The target was cysteinyl-tRNA synthetase.

Target sequence: MMEFNMFNYLKLKGLDNSELAKHFEKIDETNENINSILEKNPGAILKEIKVTYLDEEKKHIQFDINIEVVNN

Starting nanobody, numbered sequentially along the chain: QLQLVESGGGLVQPGGSLRLSCAASGFTFSDDWMAWVRQPHGKGLEYIATIFDDSDDIYYSDSVKGRFTISRDNAKNTLYLQMNSLKPEDTAMYYCARLFSEKSPGFYKKGQGTQVTVSS

The predicted pose of the binder on its target:
Amino acid sequence: MMEFNMFNYLKLKGLDNSELAKHFEKIDETNENINSILEKNPGAILKEIKVTYLDEEKKHIQFDINIEVVNN
Amino acid sequence: QLQLVESGGGLVQPGGSLRLSCAASGFTFSDDWMAWVRQPHGKGLEYIATIFDDSDDIYYSDSVKGRFTISRDNAKNTLYLQMNSLKPEDTAMYYCARLFSEKSPGFYKKGQGTQVTVSS
């Protein structure tokens, strides 16, 4: 069963290696959360991850995750 | 089956040194981007060091820069962390992690960890 890989996703979105390293804890937590939701909800679809830096120095990254859970 | 097994942890006095090893199996280690991270008891994961590809692209957190050295031996499928000048605040469970590979981008994996305790 393939897991979602947040590090790979962000690399493909254009984050460089230093950005991935700097925000490692937040990325790891988000990766765990997304995979937990997908595992617990068969058929759920990850629709979007919006990546926002809250400051010009890129010290604070925000992830807004849109997962559609299909029930009924 | 992908596995990462850390070893080399233990109890050491402040100022001491330890070398951690991470044995990898189930994948080709030469193109994988690897990291060491740690988790102090009751706290979140803290990034320590990353090595992207064959040692050409290495990053360290400010808390360990100059004291720790990440390296890899692709022939032995092993990642290393040399830890010098250890401090009590380095006490944590230490994990190696596979971030991704351009050839096999689907898997982020963290090992089970090895405990490092720095105490008088």

All structures and changes in binding described here were predicted by computation, and none was measured.

The first variant changed binder Leu99 to Gln, and predicted affinity fell. Leu99 had rested against target Phe7 and Phe24 while its backbone hydrogen-bonded to target Asn5. With glutamine, the binder could not be placed reliably. A polar amide probably made a poor partner for those aromatic rings, and the starting sequence remained the working design.

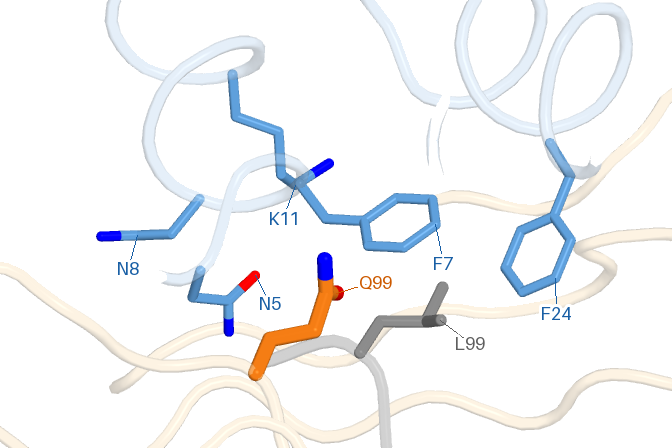
Binder Leu99 to Gln near target Asn5, Phe7 and Phe24, with the old side chain in gray, the new one in orange and target residues in blue. These views use one predicted model apiece and draw its polar contacts as dashes; the description keeps to bonds found in a majority of the models.

Leu99 to Val together with Phe107 to Gly raised predicted affinity greatly. Val99 kept the backbone hydrogen bond and still met both target phenylalanines. Binder Phe107 had only grazed target Asn5, and glycine lightly touched Asn5 and nearby Glu3. Elsewhere, binder Tyr47 lost contact with target Ala21. Trimming bulk may have let the loop settle better, although the contacts did not explain so large a gain. This variant became the working design.

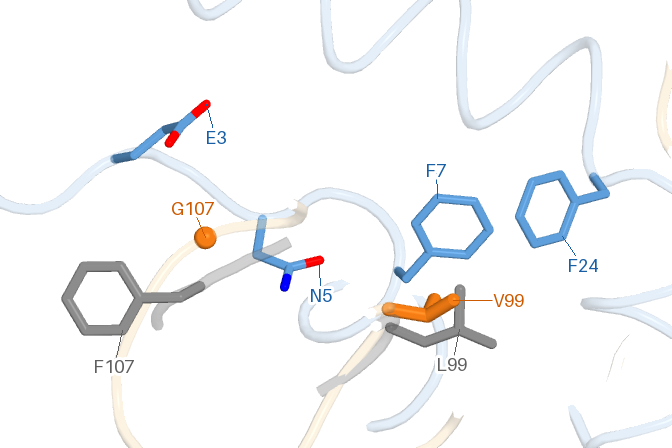
Binder Leu99 to Val and Phe107 to Gly, with target Glu3, Asn5, Phe7 and Phe24.

Computed binding went down sharply when Asp57 to Ser, Tyr59 to Leu and Phe100 to Tyr were combined. Binder Asp57 had hydrogen-bonded to target Asn17, Tyr59 had covered target Asn17, Ser18 and Ala21, and Phe100 had leaned on target Asn8 and Lys11. The variant gave no dependable bound structure, so the loss could not be traced to any one mutation.

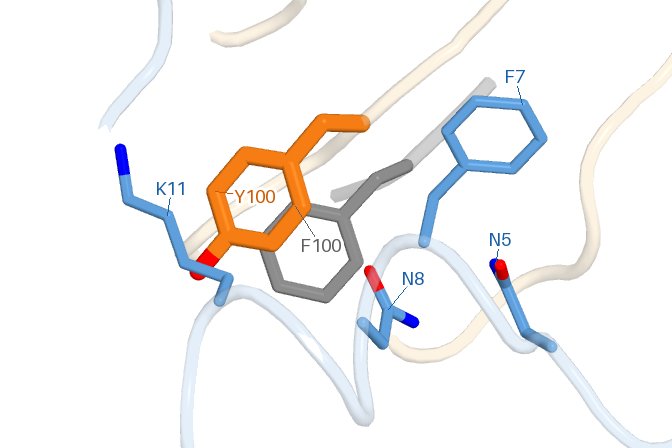
Binder Phe100 to Tyr beside target Asn5, Phe7, Asn8 and Lys11.

Pairing Asp57 to Ser with Tyr59 to Phe was predicted to weaken binding severely. Both original residues had touched target Asn17, and the position of their replacements was uncertain. Serine is shorter than aspartate and phenylalanine lacks the tyrosine hydroxyl, so the pair may have offered too little to this polar patch.

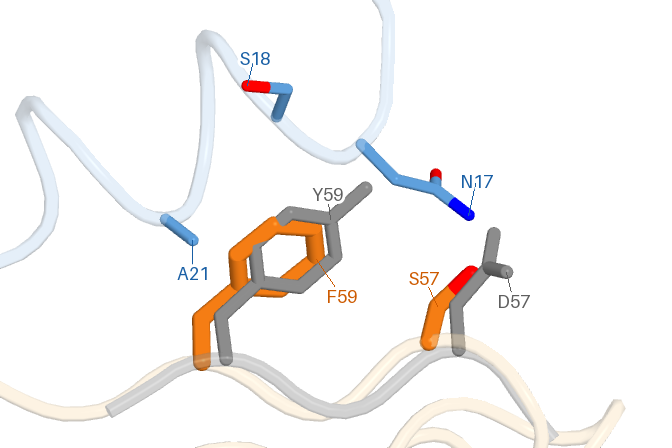
Binder Tyr59 to Phe and Asp57 to Ser, with target Asn17, Ser18 and Ala21.

With Ala35 to Trp and Tyr59 to Leu, predicted affinity decreased steeply. The small binder Ala35 had sat directly against target Phe24, where tryptophan may not have fitted. The Tyr59 ring was removed at the same time, however, and no trustworthy complex emerged to separate the effects.

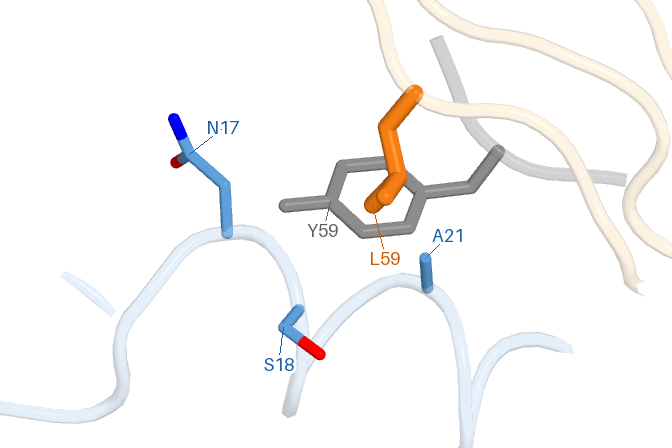
Binder Tyr59 to Leu next to target Asn17, Ser18 and Ala21.

The combination of Thr50 to Met, Phe52 to Asn and Phe100 to Asp was computed to be highly unfavorable. Met50 kept the threonine's contact with target Phe24 and reached target Ala21, as did binder Tyr47. Asp100 formed a salt bridge with target Lys11 but gave up the phenylalanine's contact with target Asn8. Asn52 found no stable partner where Phe52 had met target Asn17, and binder Trp33 came away from target Leu20. The new charge pair apparently could not compensate for the lost aromatic packing.

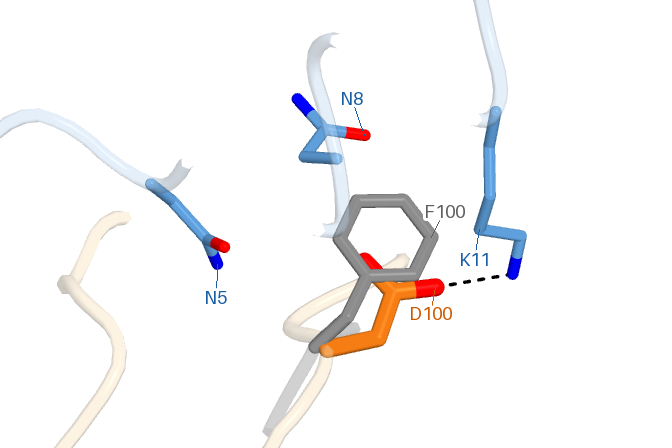
Binder Phe100 to Asp, shown with target Asn5, Asn8 and Lys11.

Tyr59 to Phe on its own made predicted affinity fall sharply. The ring still lay over target Asn17, Ser18 and Ala21, but farther away binder Leu45 lost target Asp28 and binder Tyr108 lost target Asn31. Since only a hydroxyl had been removed, that group may have helped set how the binder sat. The local contacts did not show how.

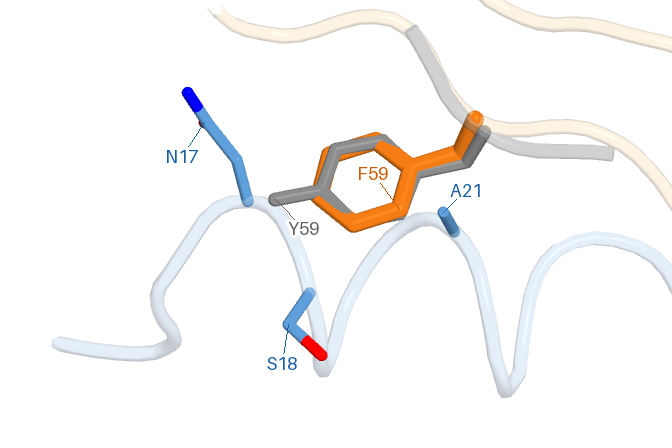
Binder Tyr59 to Phe against target Asn17, Ser18 and Ala21.

A variant carrying Gly107 to Asp and Tyr108 to Met sent computed binding far down. Gly107 had made little contact, whereas Tyr108 had packed against target Phe7, Phe24, Asp28 and Asn31 and hydrogen-bonded to Asp28. No reliable binding mode was found. Methionine offers neither the ring nor the hydroxyl, and an aspartate near target Glu3 could have added repulsion.

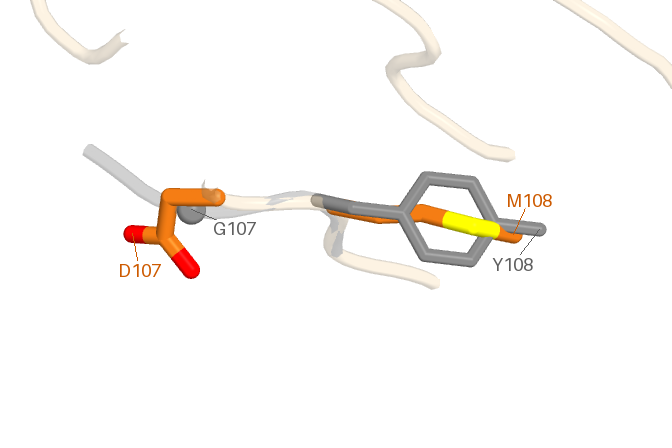
Binder Tyr108 to Met and Gly107 to Asp, with the old binder overlaid on the new pose and no target residue near enough to draw.

Asp57 to Leu with Gly107 to Asn produced a large decrease in predicted affinity. A leucine side chain could not reproduce the hydrogen bond from Asp57 to target Asn17, and asparagine added bulk close to target Glu3 and Asn5. Either might have been responsible, and the modelled complex was too uncertain to tell.

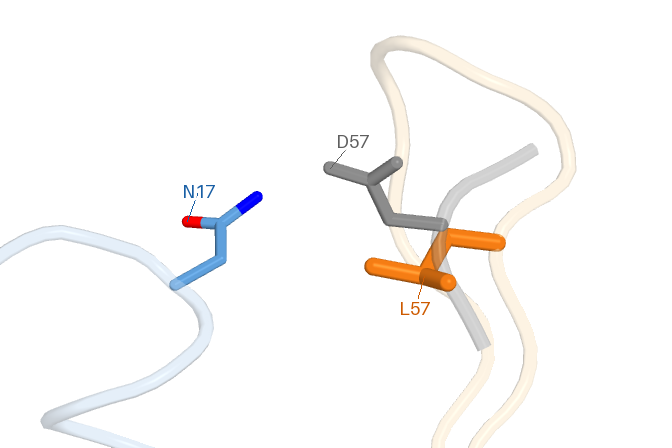
Binder Asp57 to Leu beside target Asn17.

Changing Val99 to Arg, Gly107 to Ser and Tyr108 to Leu was predicted to weaken binding greatly. Val99 and Tyr108 had both touched target Phe7 and Phe24, so the variant put a charge at one of these positions and took the ring from the other. That plausibly disrupted the hydrophobic center of the interface, though the new arrangement could not be resolved. The working design still carried only Leu99 to Val and Phe107 to Gly.

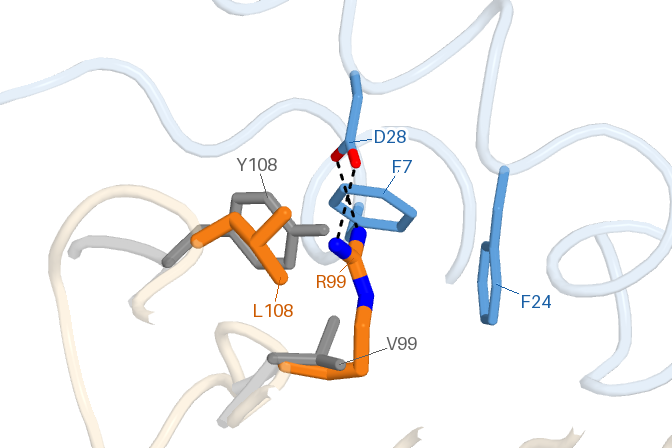
Binder Tyr108 to Leu and Val99 to Arg near target Phe7, Phe24 and Asp28, with the old binder superimposed on the new pose.

When Trp33 to Thr, Val99 to Leu and Phe100 to Gly were made together, predicted affinity rose. Trp33 had packed against target Phe7 and Leu20, while threonine merely brushed target Lys11. Likewise, Gly100 only skimmed target Asn5 and Asn8, in place of the phenylalanine's packing against Asn8 and Lys11. Leu99 held the same contacts as valine. Elsewhere, binder Phe52 gained target Leu20 and binder Lys109 formed a salt bridge with target Glu3, while binder Thr50 left target Phe24. Removing the bulky rings may have let the surfaces seat differently. All three mutations were carried into the working design.

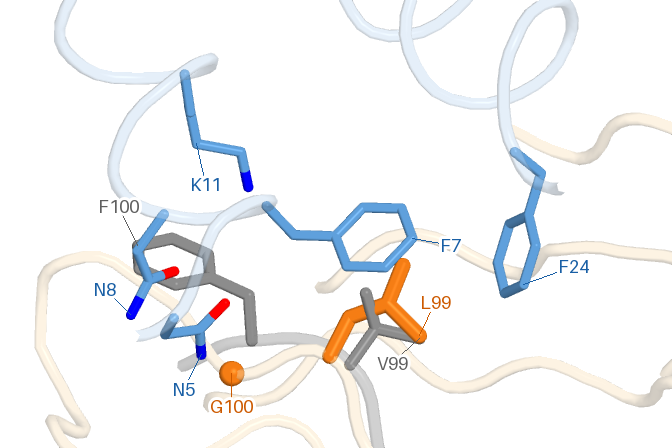
Binder Val99 to Leu and Phe100 to Gly among target Asn5, Phe7, Asn8, Lys11 and Phe24.

Gly100 to Leu was computed to be unfavorable. Leucine made fuller contact than glycine had, reaching target Phe7 and Asn8. Yet the bridge from binder Lys109 to target Glu3 disappeared, as did the packing of binder Leu45 against target Asp28 and of binder Tyr108 against target Asn31. Filling this space seemed to cost contacts elsewhere, and glycine was retained.

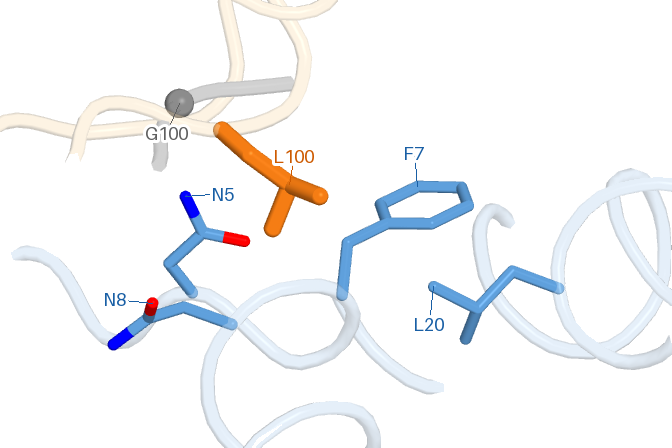
Binder Gly100 to Leu, with target Asn5, Phe7, Asn8 and Leu20.

Predicted affinity fell steeply with Phe52 to Leu, Tyr59 to His and Ser101 to Leu. In the working design, Phe52 lay against target Asn17 and Leu20, Tyr59 added a hydrogen bond to the backbone of target Ser18 to its usual packing, and Ser101 made a backbone hydrogen bond to target Asn8. The variant had no well-defined position on the target, leaving it unclear which mutation mattered most.

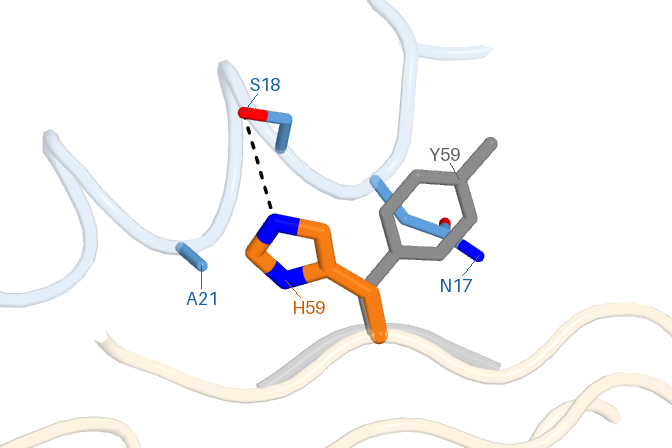
Binder Tyr59 to His by target Asn17, Ser18 and Ala21, with the old binder laid over the new pose.

Thr33 to Trp, Asp56 to Ser and Lys109 to Tyr together drove computed binding down by a wide margin. The restored tryptophan packed against target Asn8 and Lys11, where threonine had hardly reached, and binder position 56 had no lasting contact before or after. Tyr109 lost the salt bridge to target Glu3 without finding a new partner, and binder Leu45 lost target Asp28. The missing charge pair and the added bulk were both plausible causes.

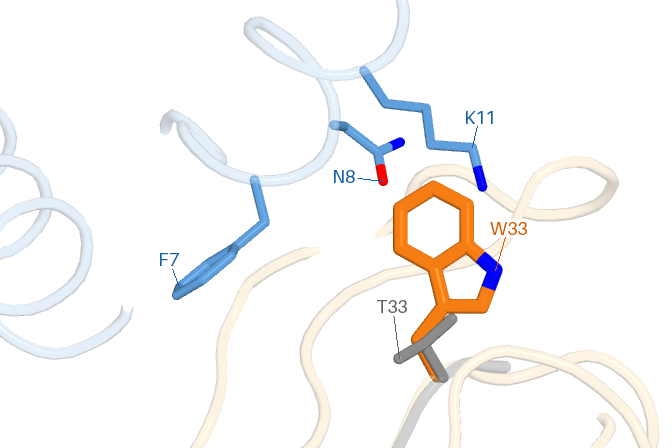
Binder Thr33 to Trp near target Phe7, Asn8 and Lys11.

Mutating Gly106 to Lys decreased predicted affinity. Glycine had made a backbone hydrogen bond to target Asn5, which lysine scarcely touched. Binder Asp53 gained a salt bridge with target Lys11, but binder Lys109 and Leu45 parted from target Glu3 and Asp28, respectively. Glycine may have allowed a loop shape that lysine could not easily adopt, and it stayed in the working design.

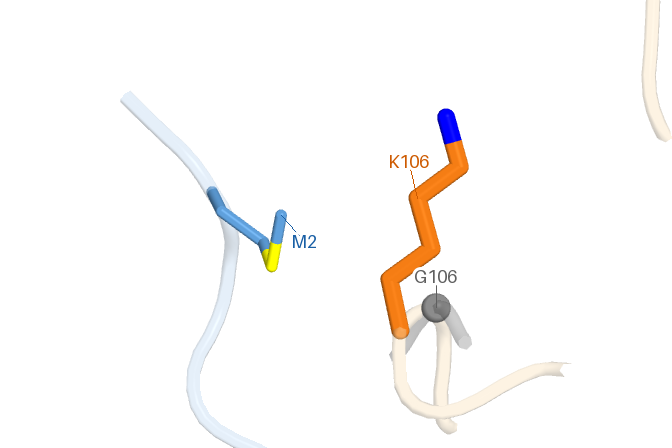
Binder Gly106 to Lys beside target Met2.

Leu99 to Val, this time alone, increased predicted affinity. Both residues made the backbone hydrogen bond to target Asn5 and packed against target Phe7 and Phe24, so the contacts did not explain the difference. The shorter, beta-branched valine may have fitted the rings more comfortably or steadied the backbone. This also suggested that the earlier gain alongside Val99 to Leu had come from the mutations at binder positions 33 and 100, singly or jointly. Valine joined the working design.

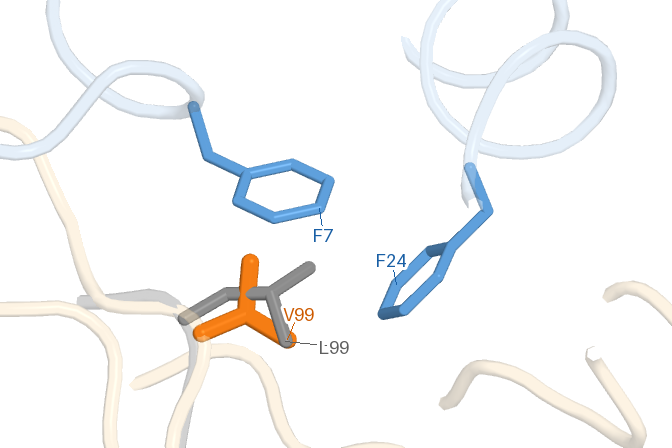
Binder Leu99 to Val against target Phe7 and Phe24.

Tyr59 to Asn left predicted affinity essentially unchanged. Asparagine kept contact with target Ala21 but not Asn17 or Ser18, and binder Phe52 lost target Leu20. Given the large penalty for phenylalanine, a polar group may have mattered more here than a ring, although the two mutations were made in different working designs. Tyrosine was kept.

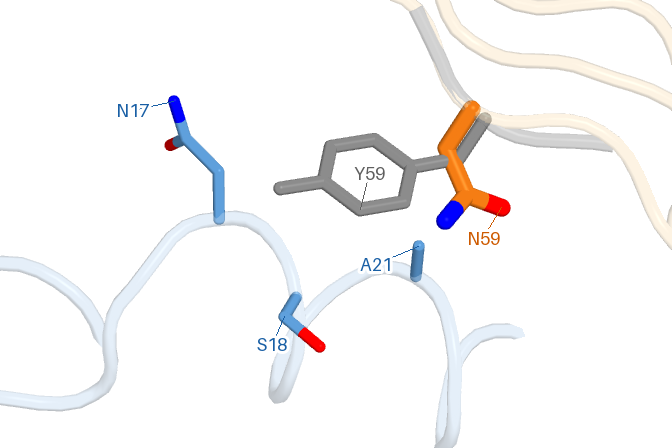
Binder Tyr59 to Asn, with target Asn17, Ser18 and Ala21.

The best design overall differed from the start by Trp33 to Thr, Leu99 to Val, Phe100 to Gly and Phe107 to Gly. Its predicted affinity was far higher, and its interface was modelled with confidence.

Final sequence: QLQLVESGGGLVQPGGSLRLSCAASGFTFSDDTMAWVRQPHGKGLEYIATIFDDSDDIYYSDSVKGRFTISRDNAKNTLYLQMNSLKPEDTAMYYCARVGSEKSPGGYKKGQGTQVTVSS

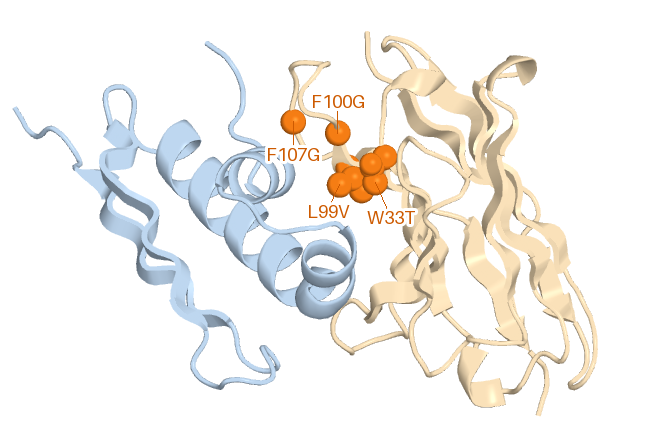
The whole final complex, with the target in pale blue, the binder in pale orange and the side chains that differ from the start as orange spheres.

The predictions favored a binder that covered the target's helical Phe7 and Phe24 with close-fitting hydrophobic groups. At binder position 99, valine did better than leucine, and leucine better than glutamine. Binder Ala35, Val37 and Tyr47 also met target Phe24, while Tyr108 reached both rings and hydrogen-bonded to target Asp28. Variants replacing Ala35 or Tyr108 fared far worse, though each carried other mutations. Around target Asn17, the favored arrangement was an aromatic Phe52, a hydrogen-bonding Asp57 and Tyr59, with asparagine tolerated at 59.

At the edges, the best model had backbone hydrogen bonds from binder Val99 and Gly106 to target Asn5 and from binder Ser101 to target Asn8. Salt bridges joined binder Lys109 to target Glu3 and binder Lys110 to target Asp28 and Glu32. The predictions preferred glycine at binder positions 100 and 106 and, on the weaker evidence of combined mutations, small residues at 33 and 107. They argued against phenylalanine at 59, a polar side chain at 99 and added bulk at 100 or 106, since even a new contact did not help in those last two cases when others across the interface were lost.